# Side-chain swaps in a minibinder against a 2Fe-2S ferredoxin-type protein

The target is a 2Fe-2S ferredoxin-type domain-containing protein from Pelagomonadales.

Target sequence: MMMRLARLAPRWRAGRVARPWGAPFSSEAQTVSITFIDQEGKETVVPATVGKTVLSAALASDIDIEAACGGELACSTCHVVLEPENYEKLGEPEEEEMDMLDLAFGLTKTSRLCCQIKVTPDLEGTKYTLPEEPAF

Starting binder sequence: QANALFKAFMRFIAREKKRARSKAEVHRIARYIRRFMRLNAHMPFSKAQRREMLFLEYRFRNYQ

Predicted structure:
């Protein structure tokens, strides 16, 4: 009956992960899991859509991060701190990002603006630490 | 309109900070921020935008 569907086609259910039948797969967004670490060290794992930004993933999952400019590289409020190995994998930020990032509170050697980090499959399992907020 | 103005001002500040070579020049940037906020007090900047500008003014006014 459904047997002709086996490699093939459109509708499912069994104790395995399977793609929906008949869906046009080439347009579906790929996701990875990334982790935000807050000021108390609490880790929150969130889905991140490949081709969008790390900021987009944070906002979609209600991570307590600000986007004063809406992710348009005109503020430092989306500042995150990366693990050194992940920072090196991304490479140094562009000059415009570095200039804006210089305004950030709590700047570190591995700081980035997460609106400028495009999600790729290589970012699976990466961690982003939220900096302390300034007191004033 | 407020977003565009905020973004333009923030980019100006980033460039001024990059050019600054003395404490006095950074203090001048703080004065630019205070003046900008006063002249644009009517603008509906978001809470996050106002907080960012206040933080930078405070940081640059106290720059060592």
């Amino acid at each position: 009956m459904m047997m002709r569907l086996a490699r093939l086609a459109p509708r499912w259910r069994a104790g395995r992960v399977a793609r929906p039948w008949g869906a046009p797969f080439s347009s579906e967004a790929q996701t990875v899991s990334i982790t935000f670490i807050d000021q108390e060290g609490k880790e929150t794992v969130v889905p991140a859509t490949v081709g969008k930004t790390v900021l987009s993933a944070a906002l979609a999952s209600d991570i307590d991060i600000e986007a004063a400019c809406g992710g348009e590289l005109a503020c430092s409020t989306c500042h995150v701190v990366l693990e050194p190995e992940n920072y090196e994998k991304l490479g140094e930020p562009e000059e415009e990002e570095m200039d804006m990032l210089d305004l950030a509170f709590g700047l570190t050697k591995t700081s980035r603006l997460c609106c400028q980090i495009k999600v790729t499959p290589d970012l699976e399992g990466t961690k982003y630490t939220l900096p302390e907020e300034p007191a004033f | 309109q407020a977003n565009a103005l905020f973004k333009a001002f923030m980019r100006f500040i980033a460039r001024e900070k990059k050019r600054a070579r003395s404490k006095a020049e950074v203090h001048r940037i703080a004065r630019y921020i205070r003046r900008f906020m006063r002249l644009n007090a009517h603008m509906p900047f978001s809470k996050a935008q106002r907080r960012e500008m206040l933080f930078l003014e405070y940081r640059f006014r106290n720059y060592q």

Every structure and change in binding described here is a computed prediction, not a measurement.

## Lys7Met/Arg35Leu/Arg59Asn

The predicted call on Lys7Met/Arg35Leu/Arg59Asn is better binding than the starting design. In binder helix 1, Met7 gives up the lysine's salt bridge to target Glu72 but still lies against Cys69, Glu72 and Ala74. Binder position 35, in helix 2, has no steady target contact before or after, and Asn59, in helix 3, loses the arginine's hydrogen bonding to the backbone of target Leu103 and Ala104.

These contacts do not explain the gain, and no swap can be credited alone. All three are carried forward as the running best.

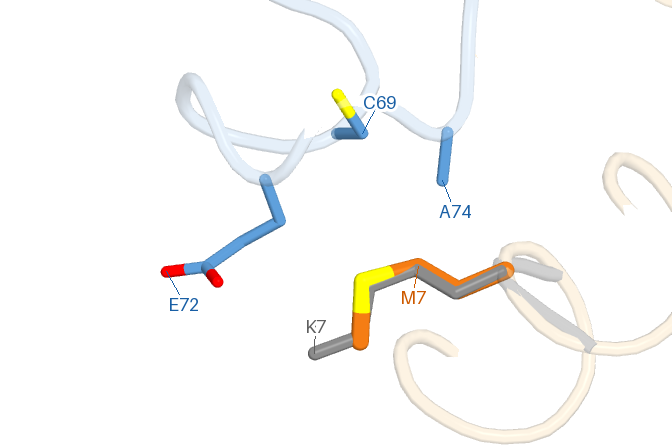
Lys7Met beside target Cys69, Glu72 and Ala74, with the old side chain gray, the new one orange and target residues blue. These views use one predicted model apiece and draw its polar contacts as dashes; only those that persist from model to model count as bonds in the text.

## Arg11Glu

The Arg11Glu mutant loses predicted affinity. Arg11, in binder helix 1, donates a hydrogen bond to the backbone of target Glu72, whereas glutamate only grazes target Met100. Losing the donor probably matters, as may adding negative charge near an acidic surface. Arg11 stays.

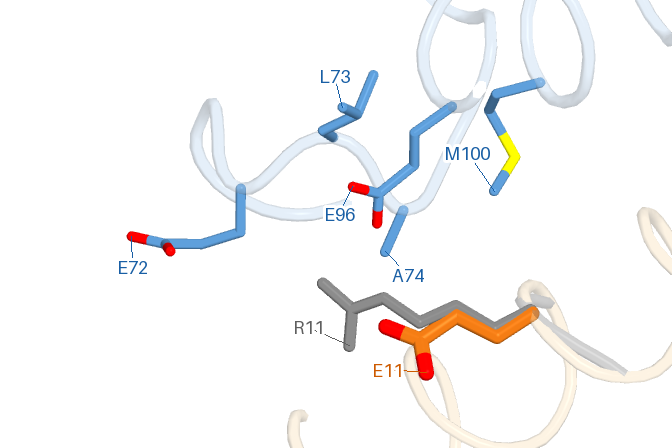
Arg11Glu with target Glu72, Leu73, Ala74, Glu96 and Met100.

## Met10Val/Arg51Asn/Tyr58Val

The computed affinity of Met10Val/Arg51Asn/Tyr58Val trails that of the running best. Binder Val10 keeps target Ala74 and adds Met100, and binder Val58 still meets target Phe136. In helix 3, however, Asn51 loses the salt bridge to target Glu66, and its neighbor Glu52 loses its hydrogen bond to the backbone of target Ser76.

These polar losses may outweigh new contacts from binder Ala14 and Phe60 to target Leu103, though the swaps are not separated. None is kept.

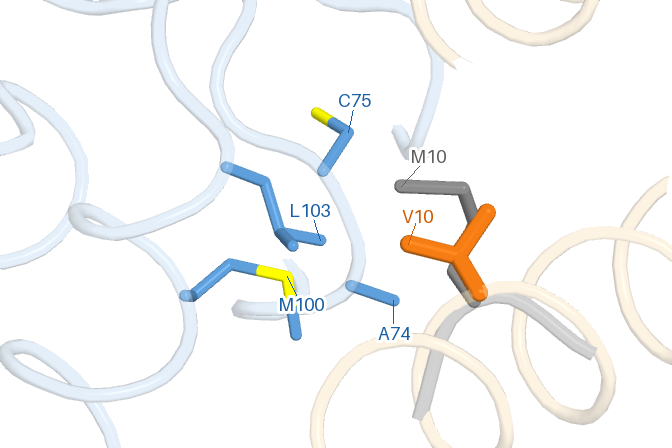
Met10Val with target Ala74, Cys75, Met100 and Leu103.

## Tyr58Phe

One would expect the Tyr58Phe mutant to bind about as tightly as the running best. Either ring, projecting from binder helix 3, rests against target Phe136, which suggests that the hydroxyl adds little. Tyr58 is retained.

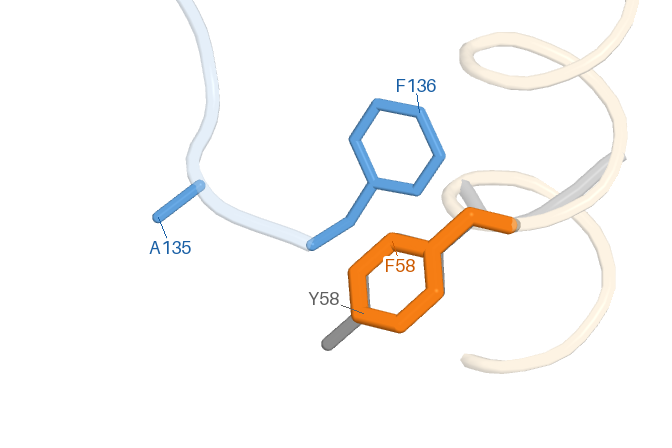
Tyr58Phe beside target Ala135 and Phe136.

## Phe6Arg

Our model suggests that Phe6Arg greatly hinders recognition of the target. Phe6, in binder helix 1, covers target loop residues Ala68, Cys69 and Cys75, while arginine only brushes Ala68 and Ala74. Nearby contacts shift: binder Met7 leaves target Cys69 and binder Ala48 leaves target Ala68, although binder Met10, Ala14 and Glu52 gain contacts. A long, charged side chain probably suits this largely nonpolar patch poorly, and the swap is dropped.

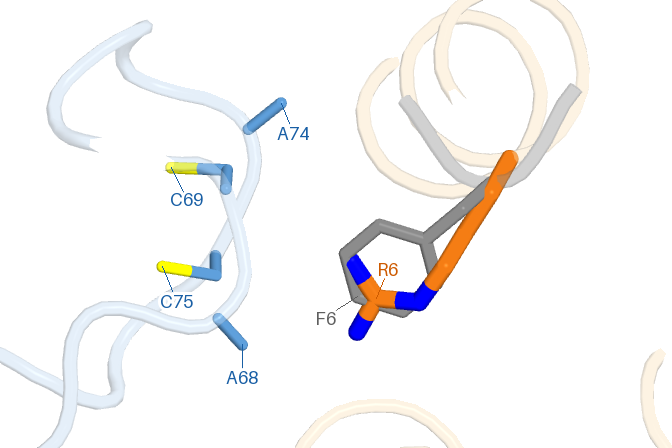
Phe6Arg with target Ala68, Cys69, Ala74 and Cys75.

## Phe55Ile

Taken on its own, Phe55Ile appears binding-neutral in the prediction. Isoleucine in binder helix 3 meets target Pro134 and Phe136 just as phenylalanine does, so a branched hydrocarbon seems able to stand in for the ring. The running best keeps Phe55.

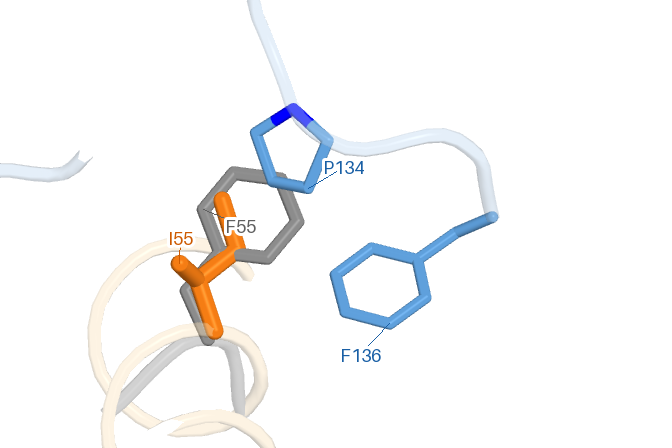
Phe55Ile beside target Pro134 and Phe136.

## Met7Leu/Leu54Arg/Phe55Gln

For Met7Leu/Leu54Arg/Phe55Gln, the predicted call is far worse. Binder Leu7 preserves the methionine's contacts, but Arg54 no longer holds target Phe136, and Gln55 keeps target Phe136 while losing Pro134. Binder Phe60 picks up target Leu103. Placing polar groups opposite the target's hydrophobic C-terminal residues is a plausible cause, though no swap is isolated. The mutant is set aside.

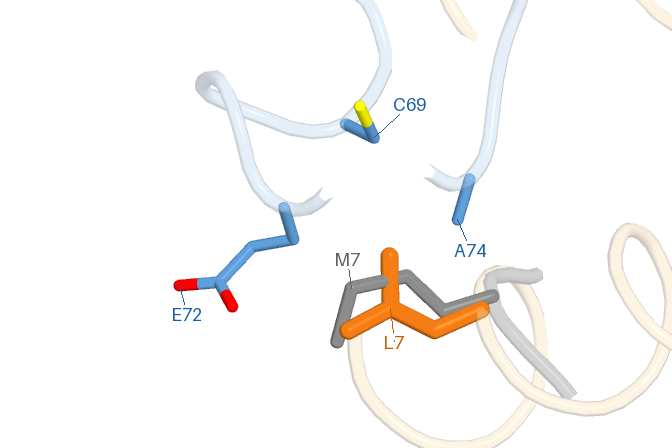
Met7Leu with target Cys69, Glu72 and Ala74.

## Met10Ile/Arg51Met/Glu52Phe

The Met10Ile/Arg51Met/Glu52Phe mutant suffers a large loss of predicted affinity. It cannot be placed reliably on the target, so its contacts are unknown. In the running best, binder Met10 touches target Ala74, Arg51 pairs with target Glu66, and Glu52 hydrogen-bonds to target Ser76. Nonpolar side chains at 51 and 52 cannot make those polar interactions, which may account for the loss. Nothing is carried forward.

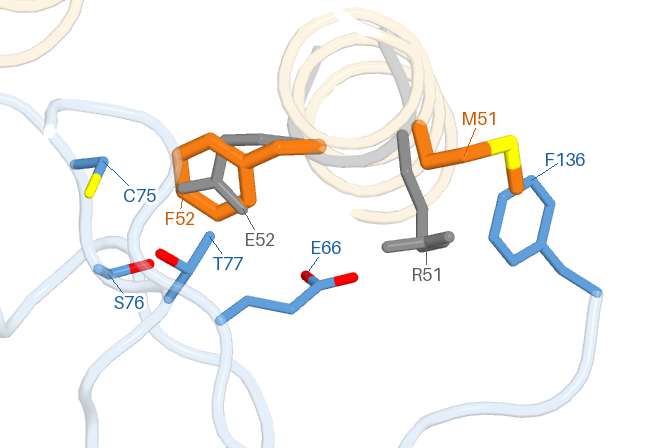
Glu52Phe and Arg51Met, with the mutant laid onto the earlier design's pose, near target Glu66, Cys75, Ser76, Thr77 and Phe136.

## Arg51His

The modelled affinity with Arg51His falls far below that of the running best. Binder Arg51 forms a salt bridge with target Glu66, which histidine hardly reaches. Histidine is shorter and mostly uncharged at neutral pH, so this position seems to need length, positive charge or both. Arg51 stays.

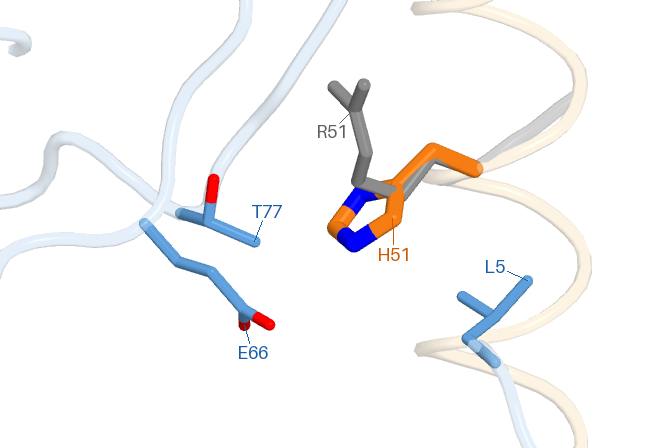
Arg51His, with the old binder laid onto the new pose, near target Leu5, Glu66 and Thr77.

## Phe6Gly

The Phe6Gly mutant is expected to bind about as tightly as the running best. Glycine gives up the ring's contacts with target Ala68, Cys69 and Cys75. Binder Gln49 also loses its hydrogen bond to the target Ala68 backbone, while binder Glu52 gains contact with target Cys75.

The contacts do not readily explain this tolerance. It does suggest that the Phe6Arg penalty comes from introducing arginine more than from removing the ring. Phe6 is retained.

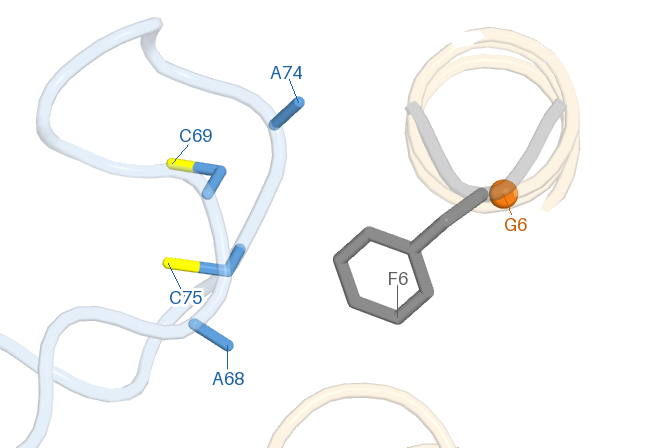
Phe6Gly with target Ala68, Cys69, Ala74 and Cys75.

## Glu52Arg

Our model suggests that Glu52Arg strongly impairs recognition of the target. Binder Arg52 still touches target Thr77 and hydrogen-bonds to the Ser76 side chain, but the bond to the Ser76 backbone is gone. A new salt bridge to target Glu133 does not compensate, nor does contact between binder Ala14 and target Leu103. The backbone bond may be the more valuable interaction, or arginine may be too long for the site. The swap is not kept.

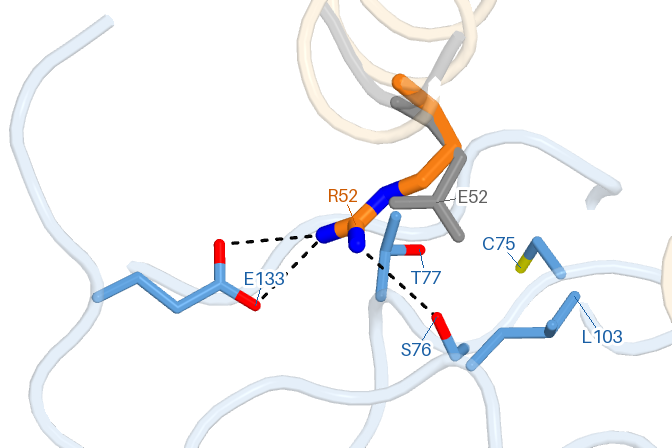
Glu52Arg with target Cys75, Ser76, Thr77, Leu103 and Glu133.

## Ala48Lys

By itself, Ala48Lys is predicted to disfavor binding. Ala48, in binder helix 3, sits against target Ala68. Lysine keeps that contact and reaches target Glu66, but forms no salt bridge. The contacts give no clear reason for the loss, though confining a long, charged side chain without pairing it could be costly. Ala48 stays.

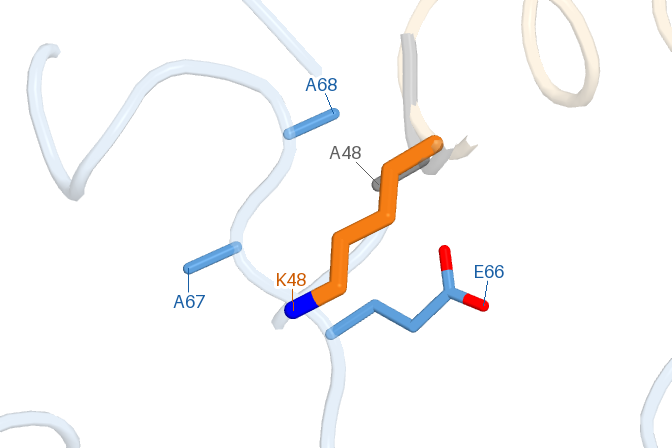
Ala48Lys beside target Glu66, Ala67 and Ala68.

## Glu52Gln

The computed call on Glu52Gln is better binding. Binder Gln52 preserves the glutamate's hydrogen bonds to the backbone and side chain of target Ser76, stays against Thr77 and adds contact with Cys75. Glutamine has nearly the same shape without the charge, so it probably costs less to withdraw from water next to an acidic target. This mutant becomes the running best.

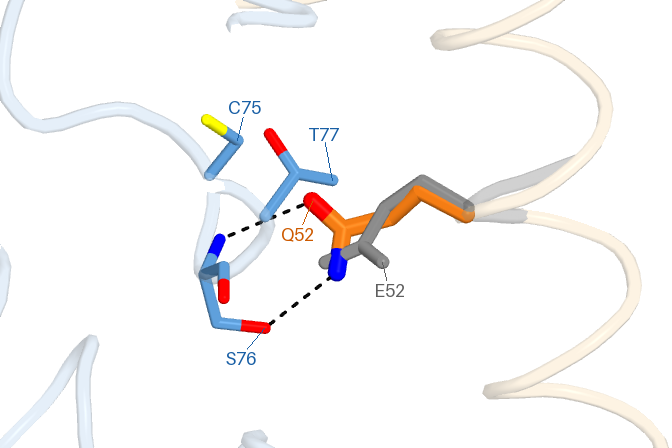
Glu52Gln with target Cys75, Ser76 and Thr77.

## Met10Phe/Leu56Ala/Tyr58His

The Met10Phe/Leu56Ala/Tyr58His mutant loses a great deal of predicted affinity. Binder Phe10 extends beyond target Ala74 to Cys75, Met100 and Leu103, while binder Ala56 loses the leucine's contact with target Leu103. Binder His58 still meets target Phe136. Elsewhere on the binder, Phe6 loses target Cys69, Phe55 loses target Ala104, and Phe60 gains target Leu103.

Crowding at position 10 or a cavity at 56 could be responsible, but the effects cannot be separated. None of the swaps is kept.

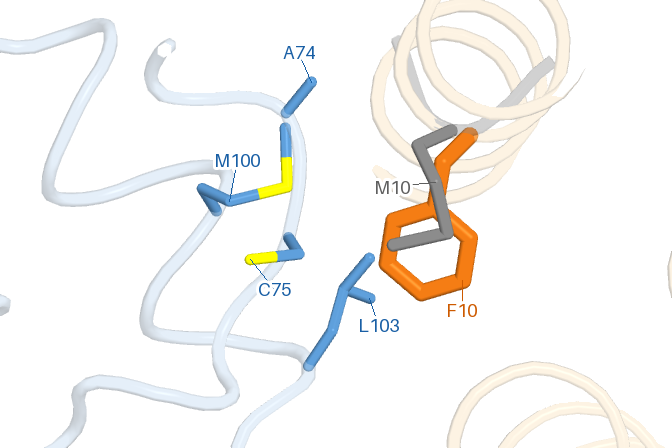
Met10Phe with target Ala74, Cys75, Met100 and Leu103.

## Leu56Tyr

The affinity predicted for Leu56Tyr trails that of the running best by a wide margin. In binder helix 3, Tyr56 keeps contact with target Leu103 and adds hydrogen bonds to the backbone and side chain of target Ser76. Binder Phe60 also reaches target Leu103. These gains do not explain the result; the larger, more polar side chain may crowd a site that binder Gln52 already serves. Leu56 stays.

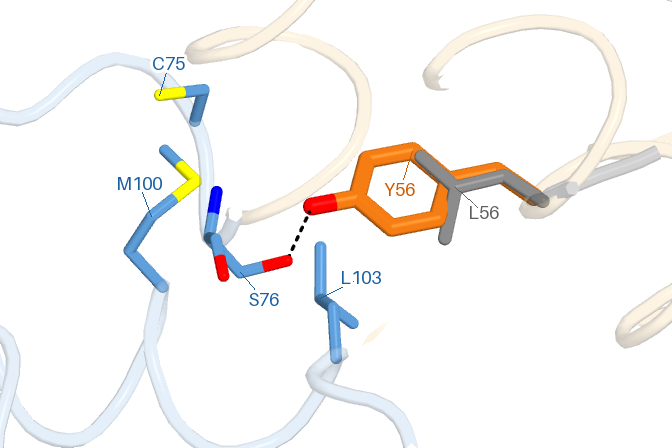
Leu56Tyr with target Cys75, Ser76, Met100 and Leu103.

## Tyr58Phe alongside Gln52

With binder Gln52 now in place, one would expect Tyr58Phe to bind about as tightly as the running best. Contact with target Phe136 again survives, supporting the view that the hydroxyl is dispensable. The swap is not adopted.

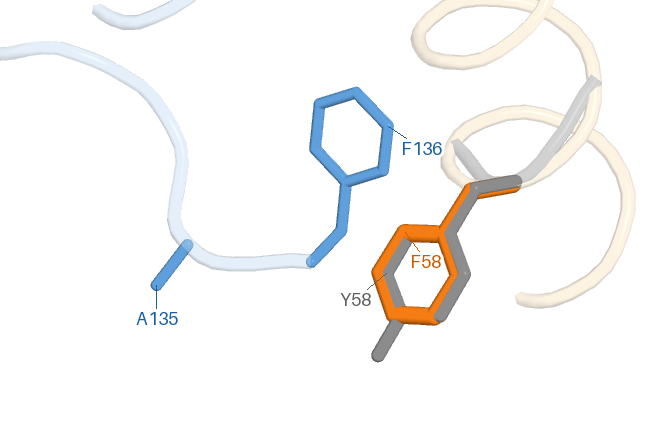
Tyr58Phe next to target Ala135 and Phe136.

## Ala48Ser

Our model suggests that Ala48Ser has little effect on recognition of the target. Like the binder's alanine in the running best, serine touches target Glu66 and Ala68. Set beside Ala48Lys, this suggests that a small polar group is easier to accommodate than a long, charged one. Ala48 is retained.

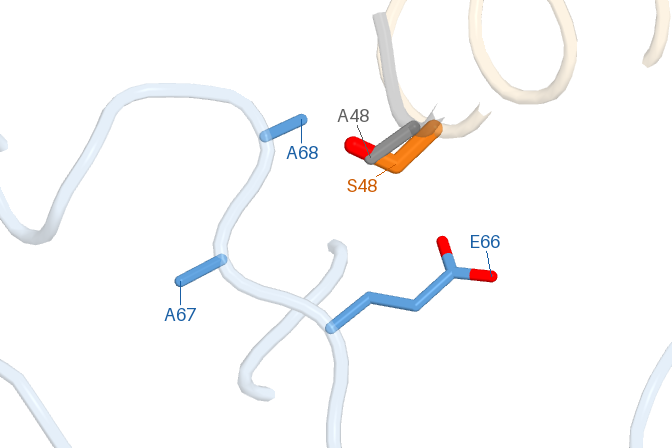
Ala48Ser beside target Glu66, Ala67 and Ala68.

## Phe6Arg/Lys18Glu/Phe55Leu

Taken together, the swaps in Phe6Arg/Lys18Glu/Phe55Leu are predicted to disfavor binding strongly. No dependable arrangement of the complex emerges, so only the old contacts offer clues. Phe6Arg is already damaging alone in an earlier background. Lys18Glu reverses a helix 1 charge that pairs with target Glu95 and Asp99, and may add repulsion. The effect of replacing binder Phe55, which here contacts target Ala104, Phe105, Pro134 and Phe136, is unresolved. The mutant is dropped.

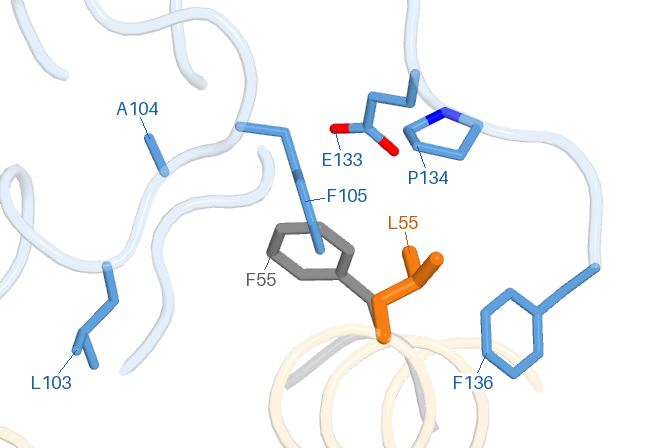
Phe55Leu with target Leu103, Ala104, Phe105, Glu133, Pro134 and Phe136.

## The final design and what the target favors

The best design overall carries Lys7Met/Arg35Leu/Glu52Gln/Arg59Asn. It is predicted to bind far better than the start, and its interface is modelled with confidence.

Final binder sequence: QANALFMAFMRFIAREKKRARSKAEVHRIARYIRLFMRLNAHMPFSKAQRRQMLFLEYNFRNYQ

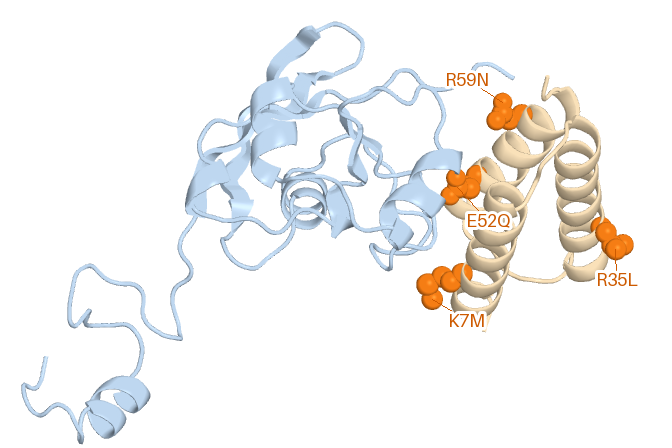
The whole final complex, with the target pale blue, the binder pale orange and the side chains that differ from the start as orange spheres.

The predictions favor a binder whose helices 1 and 3 make well-fitted polar contacts with the target's loops. Position 51 favors arginine, which in the final design pairs with target Glu66 and Glu133. Position 52 does best with neutral glutamine, bonded to both the backbone and side chain of target Ser76. Position 11 favors arginine over glutamate opposite the backbone of target Glu72. Binder Lys17 pairs with target Asp102, and Lys18 with target Glu95 and Asp99, although neither lysine is tested alone.

Around these, the predictions favor nonpolar side chains of suitable size. Leucine suits position 56, against target Leu103. Binder Leu54, Phe55 and Tyr58 gather around target Phe136, with isoleucine tolerated at 55 and phenylalanine at 58. Binder Met7 and Met10 cover target Ala74, but change only in combined swaps, so their individual preferences remain open. Position 48 favors a small residue, and position 6 accepts either phenylalanine or glycine.

The predictions argue against arginine at binder positions 6 and 52, glutamate at 11, lysine at 48, histidine at 51 and tyrosine at 56, and less certainly against polar residues at 54 and 55. An added salt bridge or hydrogen bond is not enough to justify a larger side chain near target Ser76, where both Glu52Arg and Leu56Tyr gain such interactions and are predicted to bind far more weakly.